Substitutions in an antibody Fv modelled against a helix-turn-helix transcriptional regulator

The target is a helix-turn-helix transcriptional regulator from Enterococcus cecorum.

Target sequence: MNGYQKLKELRESKGLSIEEMAKLLGRTPKTYKRIEDGITLITGYNFLKRIKENFPDFDMNELYKS

Starting Fv, numbered sequentially along each chain: VH: QVQLVQSGAEVKKPGSSVKVSCRASGGTSDVYVVSWVRQAPGQGLEWMGGIRPTYGLTHYAQKFQGRVTITADASTSTAYMELSSLRSEDTAVYYCARVERFTYDGSSPSGTGFEYWGQGTLVTVSS VL: AIRMTQSPSSVSASVGDRVTITCRASQSIKNRLAWYQQKPGKAPKLLIYSASSLESGVPSRFSGSGSGTDFTLTISSLQPEDFATYYCQQANYESSTFGPGTKVDIK

Backbone model:
């Protein structure tokens, strides 16, 4: 399972819209959607930090499995 | 079996503020939205905004942006709606409602509706 | 904001009649539509969500149909307890709009 698919599963498991998730992770809705669709790579210290902060039970290693 | 209990009726003077509370019991999910809807006497339903209490994420109807503040205390399962600079036109029954069911078609949430409603709080604004 | 309209604004009908209420959105809302019943002095009650899904505990005489911009609530055989006002809602919790309502009076 690709990391962008795991990110989508996380968002849906929390009942969050794209716009809500983007706001939590410090991205525009368009940019976040591209990350979640696998068009744009999951990168950036602040993006990953915000995932950890907002979803402390999420295993961050899932983002790097392919 | 969620129950929403709102604070009691209030009588307010123009220019003042009101803060209505909405306490939930029986909910088992931490995935939900609390929405606020008002209804002026003899009028229809008007959505004001809502909050994701877990994350403090708020959404406001443009009409009320700047006058309404929606907050929540997840530890007490209570949401609040504060409306400032009250006018006689703000006389209405104010309802809280709760959404616990979510589905998505791409980037937008599917219309699941507001599953649970509080009993309503009458706010009367008169000089 | 998405505007919602309803037709008719009111209807008088007899017990046993088939009642149809329509709702129109100013732009496509796909299936993001809910229907509510509200009786005087009471909070609204959810009947239909996602345009056609019946909420638990709601009698099967209520049904919803439509997608896009045009939606219908049907009461197949009107009962005395169905006297109420019915609202449609564009049900996006991030930016929602209610229709103006349809009052159903039972003769």
């Amino acid at each position: 399972m690709n990391g962008y698919q795991k990110l989508k599963e996380l968002r849906e498991s929390k009942g969050l819209s794209i716009e809500e998730m983007a706001k939590l992770l410090g991205r525009t809705p368009k940019t976040y959607k591209r990350i979640e669709d696998g068009i744009t790579l999951i990168t950036g210290y602040n993006f990953l930090k915000r995932i950890k902060e907002n979803f402390p039970d999420f295993d961050m290693n899932e983002l790097y499995k392919s | 079996q969620v129950q929403l209990v709102q604070s009691g009726a209030e009588v307010k003077k123009p220019g003042s503020s009101v803060k209505v509370s909405c306490r939930a019991s029986g909910g088992t999910s931490d995935v939900y939205v609390v929405s606020w809807v008002r209804q002026a006497p003899g009028q229809g339903l008007e959505w004001m905004g809502g909050i994701r209490p877990t994350y403090g994420l708020t959404h406001y109807a443009q009409k009320f942006q700047g006058r309404v503040t929606i907050t929540a205390d997840a530890s007490t399962s209570t949401a609040y709606m504060e409306l400032s600079s009250l006018r006689s036109e703000d006389t209405a029954v104010y309802y809280c409602a709760r959404v616990e069911r979510f589905t998505y078609d791409g980037s937008s949430p599917s219309g699941t509706g507001f599953e649970y409603w509080g009993q309503g709080t009458l706010v009367t604004v008169s000089s | 904001a998405i505007r919602m309209t309803q037709s008719p604004s009111s209807v008088s009908a007899s017990v046993g009649d088939r009642v149809t209420i329509t709702c129109r959105a100013s732009q496509s809302i796909k299936n993001r539509l809910a229907w509510y019943q509200q009786k005087p002095g009471k909070a609204p009650k959810l009947l239909i969500y996602s345009a056609s899904s019946l909420e638990s505990g709601v009698p099967s005489r209520f049904s919803g149909s439509g997608s896009g911009t045009d939606f219908t609530l049907t009461i197949s055989s009107l009962q005395p307890e169905d006297f109420a006002t019915y609202y449609c809602q564009q049900a996006n919790y991030e930016s929602s709009t209610f229709g103006p309502g349809t009052k159903v009076d039972i003769k």

All structures and binding outcomes here are computed predictions, and none comes from measurement.

The first design has tyrosine in place of VH Leu57 and asparagine in place of VH His59, both in CDR-H2. It is predicted to destabilize the complex severely. In the starting Fv, Leu57 lies against the target's helical Glu20, Lys23 and Leu24, and His59 hydrogen-bonds to Glu20. The variant has no reliable binding orientation, and the two effects cannot be separated. The starting Fv remains the running best.

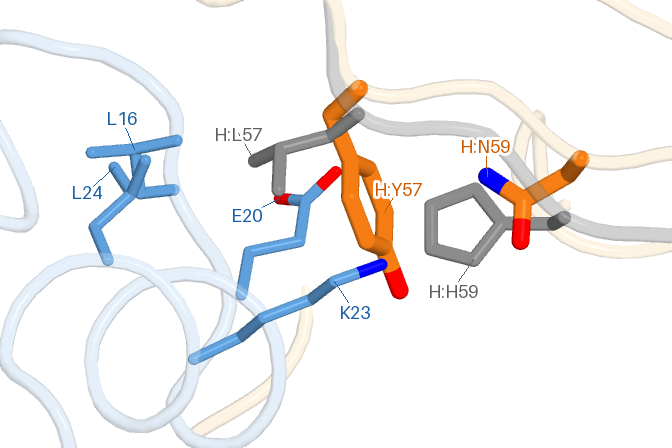
Tyrosine in place of VH Leu57 and asparagine in place of VH His59 near target Glu20, Lys23 and Leu24, with old side chains gray, new ones orange and target residues blue. Each close-up shows one of several predicted models, with close polar atoms joined by dashes; the description keeps to bonds found in a majority of the models.

Isoleucine in place of VH Val31 (CDR-H1), with glutamine in place of VH Pro109 (CDR-H3), is predicted to stabilize the complex. Ile31 keeps valine's contact with target Lys14 and offers more nonpolar surface, while position 109 shifts from target Ser17 to Gly15. VH Tyr104 stops packing against Gly15, and VH Ser107 against target Ile18. Either substitution could supply the gain, and both enter the running best.

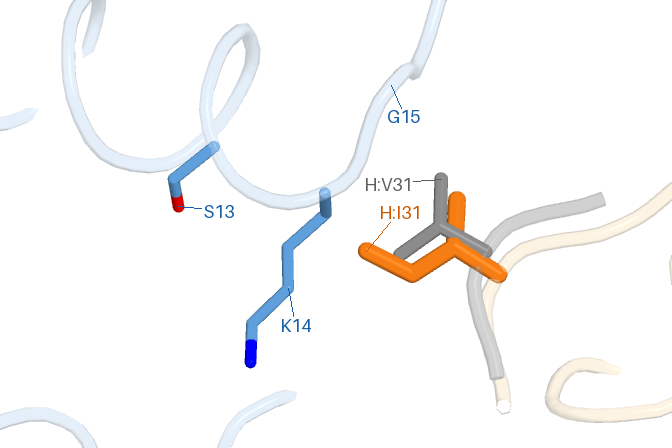
Isoleucine in place of VH Val31, with target Ser13, Lys14 and Gly15.

A design with phenylalanine in place of VH Ile31 and valine in place of VH Tyr104 (CDR-H3) is predicted to destabilize the complex. Phe31 still meets target Lys14. Tyr104 now hydrogen-bonds to target Lys8 and Glu12, whereas the short, nonpolar valine only rests against Glu12. Lost reach is a plausible cause, though phenylalanine may contribute. Neither is kept.

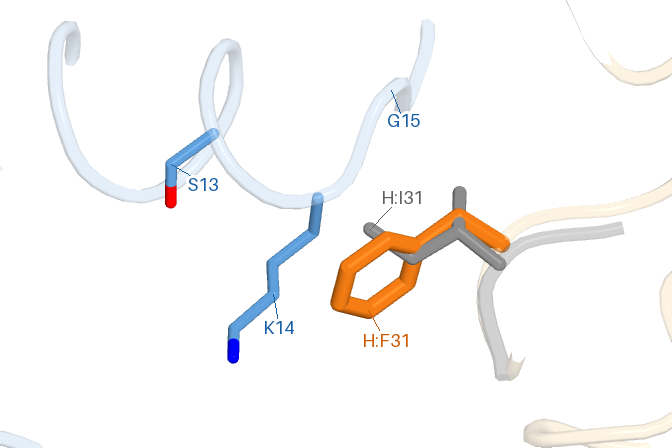
Phenylalanine in place of VH Ile31, with target Ser13, Lys14 and Gly15.

With leucine in place of VH Phe102 in CDR-H3, the complex is predicted to be strongly destabilized. Both residues only graze target Gly15, so the contacts do not explain the result. The ring may help shape the CDR loop, and it is retained.

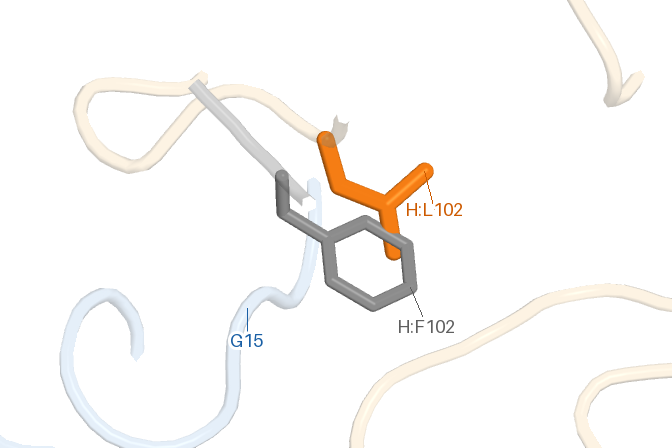
Leucine in place of VH Phe102, with target Gly15.

Proline in place of VL Glu94 in CDR-L3 is predicted to destabilize the complex. The glutamate hydrogen-bonds to target Ser17, although it sits near the like charges of target Glu19 and Glu20. Proline makes no persistent contact, while VH Tyr104 gains a bond to the target's Leu16 backbone. Losing the Ser17 bond or constraining the loop may outweigh any relief of repulsion. Glu94 stays.

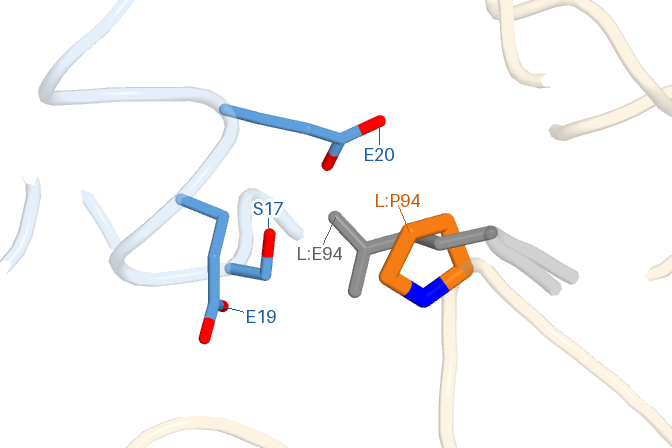
Proline in place of VL Glu94, with target Ser17, Glu19 and Glu20.

For alanine in place of VH Ile31, the prediction is a destabilized complex. Alanine still touches target Lys14, but a methyl group presumably covers less of the lysine's hydrocarbon stem. The running best keeps isoleucine.

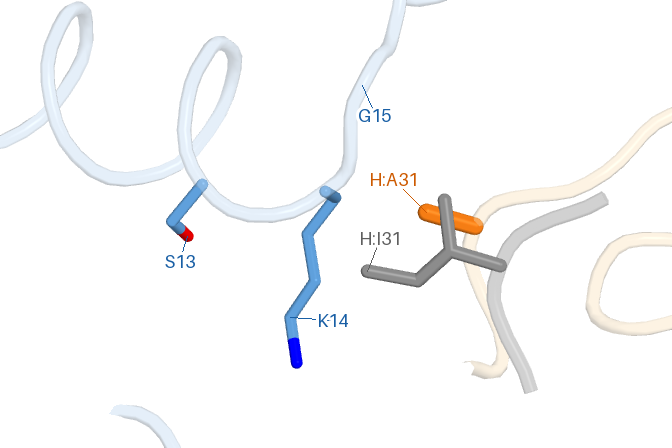
Alanine in place of VH Ile31, with target Ser13, Lys14 and Gly15.

Histidine in place of VH Tyr104 and glycine in place of VH Ser108, both in CDR-H3, are together predicted to stabilize the complex. Position 104 leaves target Lys8 and Glu12 for the target's loop, bonding to the Gly15 backbone and packing against Leu16 and Ser17. Gly108 trades serine's packing on Ser17 for glancing contacts with target Arg11, Ser17 and Ile18. VH Arg52 gains a bond to the target's Lys14 backbone, and VH Phe102 settles against Gly15. The pair may seat CDR-H3 better, and it joins the running best with the credit undivided.

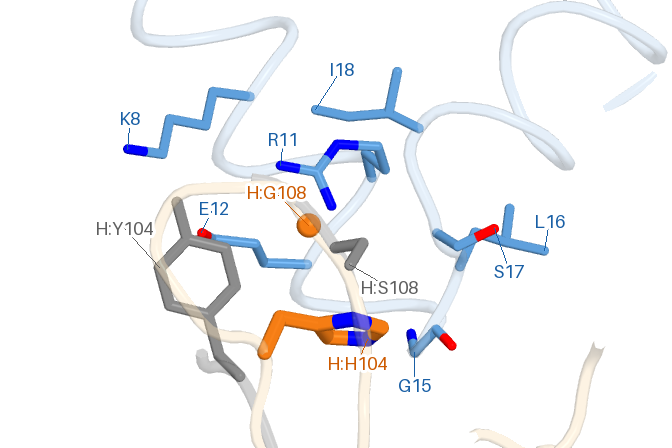
Histidine in place of VH Tyr104 and glycine in place of VH Ser108, with target Lys8, Glu12 and Gly15 to Ile18.

The next design carries tryptophan in place of VH Arg52 (CDR-H2) and arginine in place of VL Tyr93 (CDR-L3). It is predicted to destabilize the complex greatly. Arg52 forms a salt bridge with target Glu20, packs against Leu16 and bonds to the backbone of Lys14 and Gly15, while Tyr93 also hydrogen-bonds to Glu20. The variant yields no dependable model of the complex. Disruption around Glu20 is a likely cause, and both substitutions are dropped.

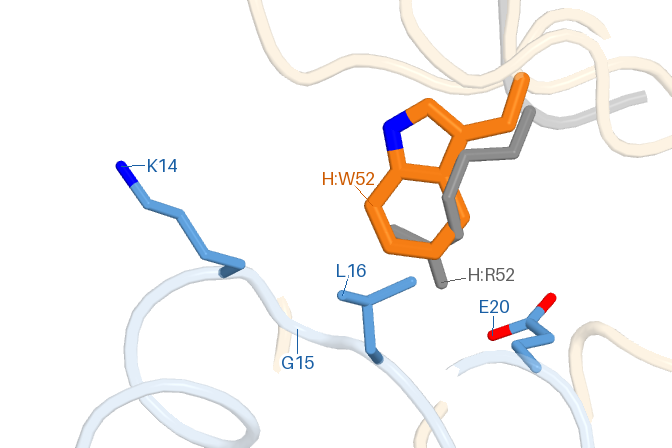
Tryptophan in place of VH Arg52, with target Lys14, Gly15, Leu16 and Glu20.

Aspartate in place of VL Glu94 is predicted to destabilize the complex. It preserves both the bond to target Ser17 and the nearness to Glu19 and Glu20, and VL Tyr93 gains a bond to the Ser17 backbone. These contacts leave the loss unexplained, though the shorter side chain may position its charge less well. Glutamate is retained.

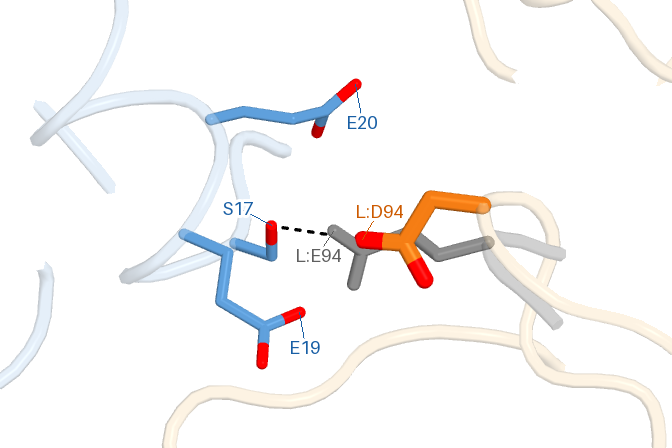
Aspartate in place of VL Glu94, with target Ser17, Glu19 and Glu20.

With tryptophan in place of VH His104, the complex is predicted to be stabilized. Histidine's bond to the target's Gly15 backbone disappears, but the larger ring spreads across Glu12, Gly15, Leu16 and Ser17. VL Tyr93 gains a bond to the Ser17 backbone, and VH Arg52 loses its bond to Lys14. Broad packing appears to matter more here than histidine's hydrogen bond. This design becomes the running best.

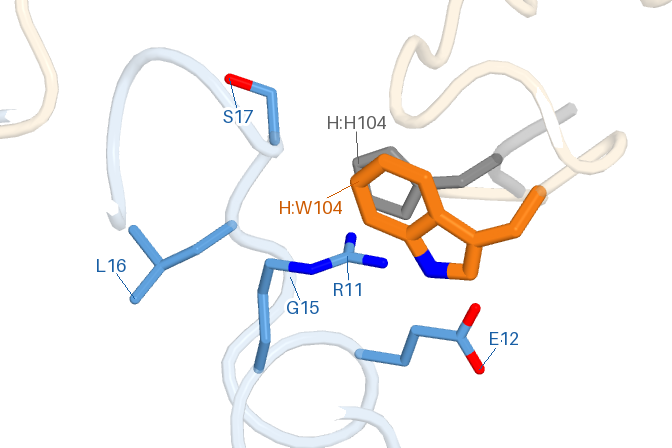
Tryptophan in place of VH His104, with target Glu12, Gly15, Leu16 and Ser17.

Asparagine in place of VH His59, now alone, is predicted to leave stability about unchanged. Histidine's bond and packing with target Glu20 give way to a faint contact with Lys23, and VH Arg52 no longer packs against Glu20. The histidine bond thus seems dispensable, which points to Tyr57 or the combination in the first design, although the background differs. His59 stays.

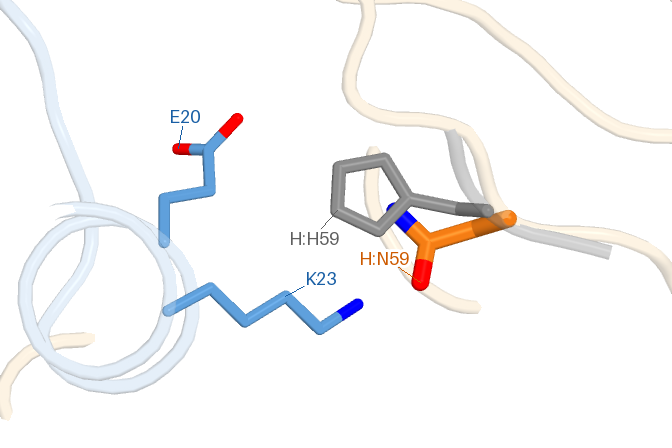
Asparagine in place of VH His59, with target Glu20 and Lys23.

Asparagine in place of VH Gly108 is predicted to destabilize the complex. In the running best, the glycine forms a backbone-to-backbone hydrogen bond with target Ile18. Asparagine bonds to the Ile18 backbone and Glu19 and packs against Ser17 and Ile18, while VH Gln109 gains contact with Gly15 and Leu16, and VL Glu94 with Glu20. However, VH Phe102 loses Gly15, and VH Trp104 loses Gly15 and Leu16. The added side chain may displace the aromatic rings from the target's loop. Glycine is kept.

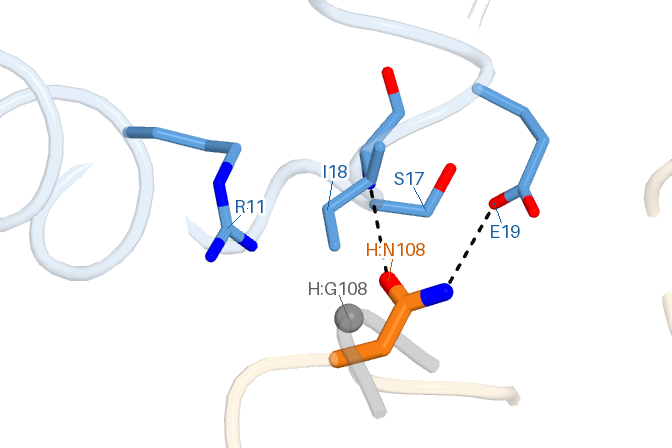
Asparagine in place of VH Gly108, with target Ser17, Ile18 and Glu19.

A sharply destabilized complex is predicted for aspartate in place of VH Leu57. Leucine covers target Glu20, Lys23 and Leu24, whereas the variant finds no credible binding mode. A carboxylate probably suits neither the nonpolar Leu24 nor the negative Glu20. Leucine remains.

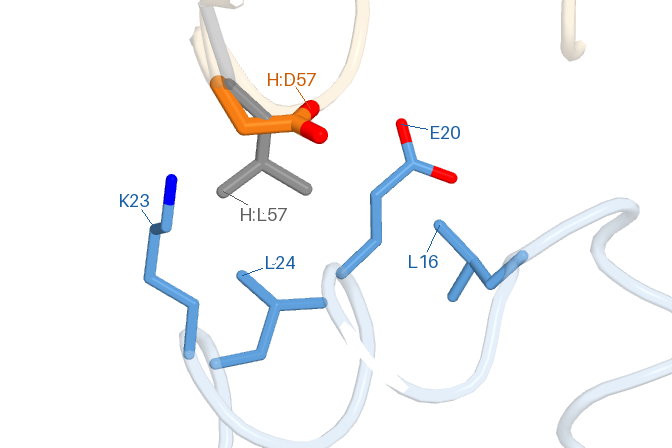
Aspartate in place of VH Leu57, overlaid on the earlier design's pose, with target Glu20, Lys23 and Leu24.

Aspartate in place of VH Gly106 in CDR-H3 is predicted to make little difference to stability. A marginal contact with target Lys33 becomes a hydrogen bond from the binder's backbone, with no salt bridge seen. This edge of the interface seems to contribute little, and the running best is unchanged.

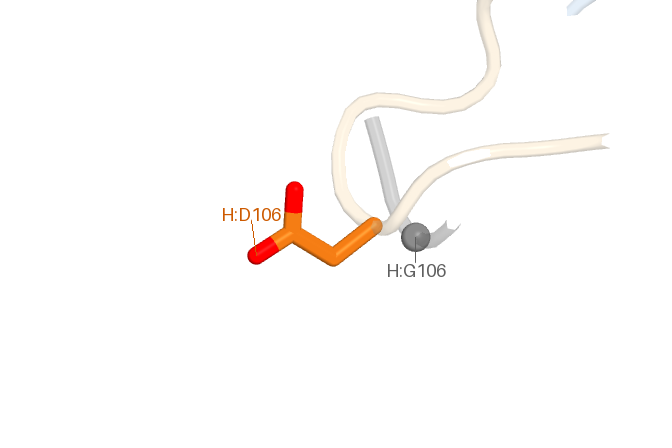
Aspartate in place of VH Gly106, with no target residue close enough to draw.

Tyrosine in place of VH Leu57, combined with alanine in place of VL Tyr93, is predicted to destabilize the complex markedly. Tyr57 packs against target Glu20 and Lys23 but exchanges leucine's packing on Leu24 for a bond to its backbone. Ala93 forfeits tyrosine's packing on Glu20 and its bonds to Glu20 and the Ser17 backbone, while VL Glu94 comes against Glu20. Either substitution could be costly, and neither is adopted.

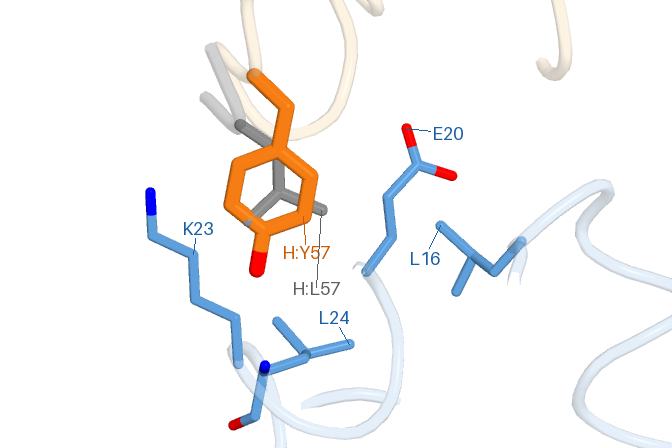
Tyrosine in place of VH Leu57, with target Glu20, Lys23 and Leu24.

Another design pairs tyrosine in place of VH Leu57 with histidine in place of VH Ser107 (CDR-H3). It is predicted to destabilize the complex strongly. Tyr57 keeps leucine's packing partners and adds the bond to the target's Leu24 backbone. His107, like serine, only brushes target Ile18, and also skims Lys33. The contacts give no clear cause. Every design with Tyr57 so far fares poorly, suggesting a poor fit for the ring, but none isolates it. The running best stands.

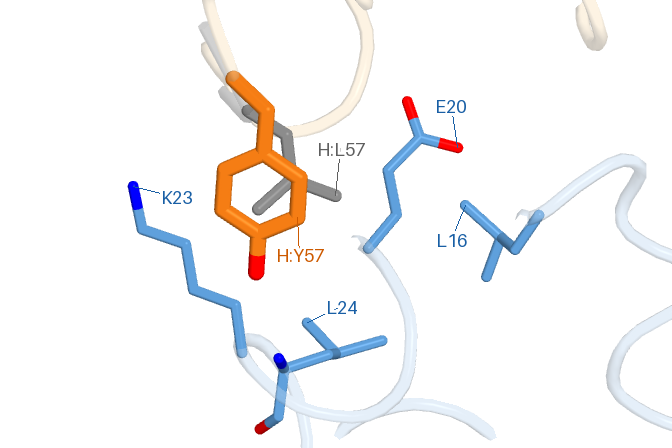
Tyrosine in place of VH Leu57, with target Leu16, Glu20, Lys23 and Leu24.

With serine in place of VH Ile31 and tyrosine in place of VH Trp104, the complex is predicted to be greatly destabilized. Ser31 still touches target Lys14 and adds a bond to its backbone. Tyr104 bonds to the backbone of target Gly15 and Leu16 but gives up tryptophan's packing on Glu12 and Ser17. VH Gly106 gains a backbone bond to target Lys33, and VL Tyr93 loses its bond to Ser17. The new hydrogen bonds apparently do not repay the reduced nonpolar surface, and both substitutions are discarded.

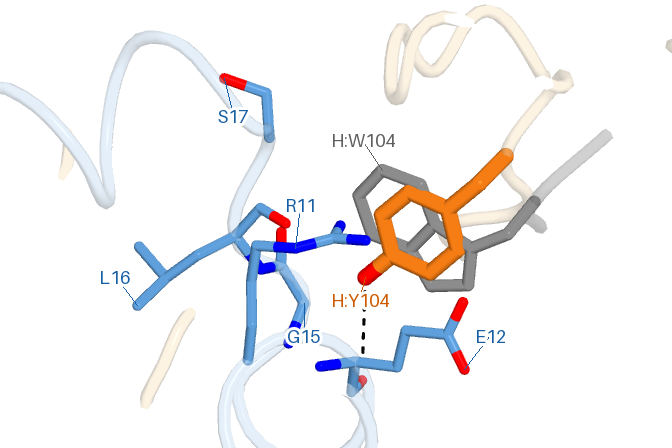
Tyrosine in place of VH Trp104, with target Glu12, Gly15, Leu16 and Ser17.

Valine in place of VH Leu57, together with histidine in place of VL Tyr93, is predicted to destabilize the complex. Valine retains target Lys23 and Leu24 but no longer reaches Glu20. His93 keeps the bond and packing with Glu20 but loses the bond to the target's Ser17 backbone, while VL Glu94 gains packing on Glu20. Shorter reach at either position may be responsible, and neither substitution is carried forward.

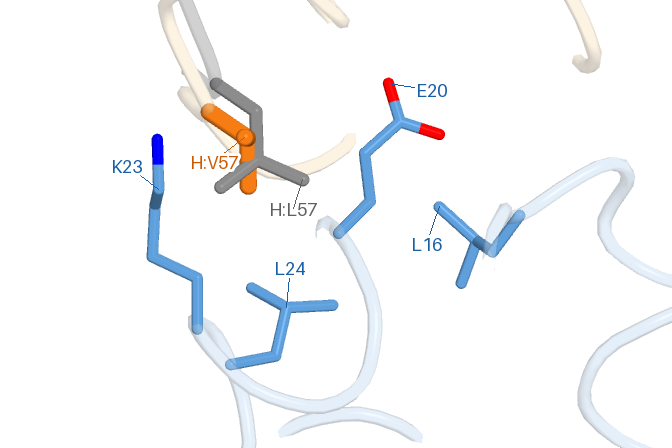
Valine in place of VH Leu57, with target Glu20, Lys23 and Leu24.

The best design overall carries VH Ile31, Trp104, Gly108 and Gln109, with VL unchanged. It is predicted to form a much more stable complex than the starting Fv, with a confidently modelled interface.

Final sequence: VH: QVQLVQSGAEVKKPGSSVKVSCRASGGTSDIYVVSWVRQAPGQGLEWMGGIRPTYGLTHYAQKFQGRVTITADASTSTAYMELSSLRSEDTAVYYCARVERFTWDGSGQSGTGFEYWGQGTLVTVSS VL: AIRMTQSPSSVSASVGDRVTITCRASQSIKNRLAWYQQKPGKAPKLLIYSASSLESGVPSRFSGSGSGTDFTLTISSLQPEDFATYYCQQANYESSTFGPGTKVDIK

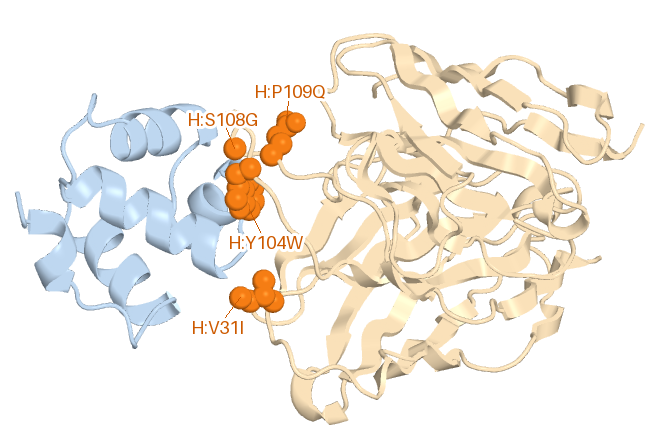
The whole final complex, with the target pale blue, the binder pale orange and side chains that differ from the start as orange spheres.

The predictions favor a binder that covers the target's Gly15 to Ser17 loop and surrounds Glu20 on the following helix. CDR-H3 does best with a broad aromatic ring at VH 104, phenylalanine at VH 102, and glycine at VH 108, whose backbone pairs with target Ile18. Glu20 is met by the positive charge of VH Arg52 and the hydrogen bond of VL Tyr93, although these two are never varied alone. Nonpolar packing completes the interface: VH Ile31 against Lys14, VH Leu57 against Glu20, Lys23 and Leu24, and the unvaried VH Tyr55 against Leu16, Leu24 and Phe55. At VL 94, glutamate bonded to Ser17 is preferred to aspartate or proline despite the nearby acids. VH 59 and 106 tolerate the substitutions tried, and the separate value of VH Gln109 is unknown.

The predictions disfavor aspartate and probably tyrosine at VH 57, alanine at VH 31, leucine at VH 102 and asparagine at VH 108. More generally, they argue against trading packing on this target's loop for extra hydrogen bonds.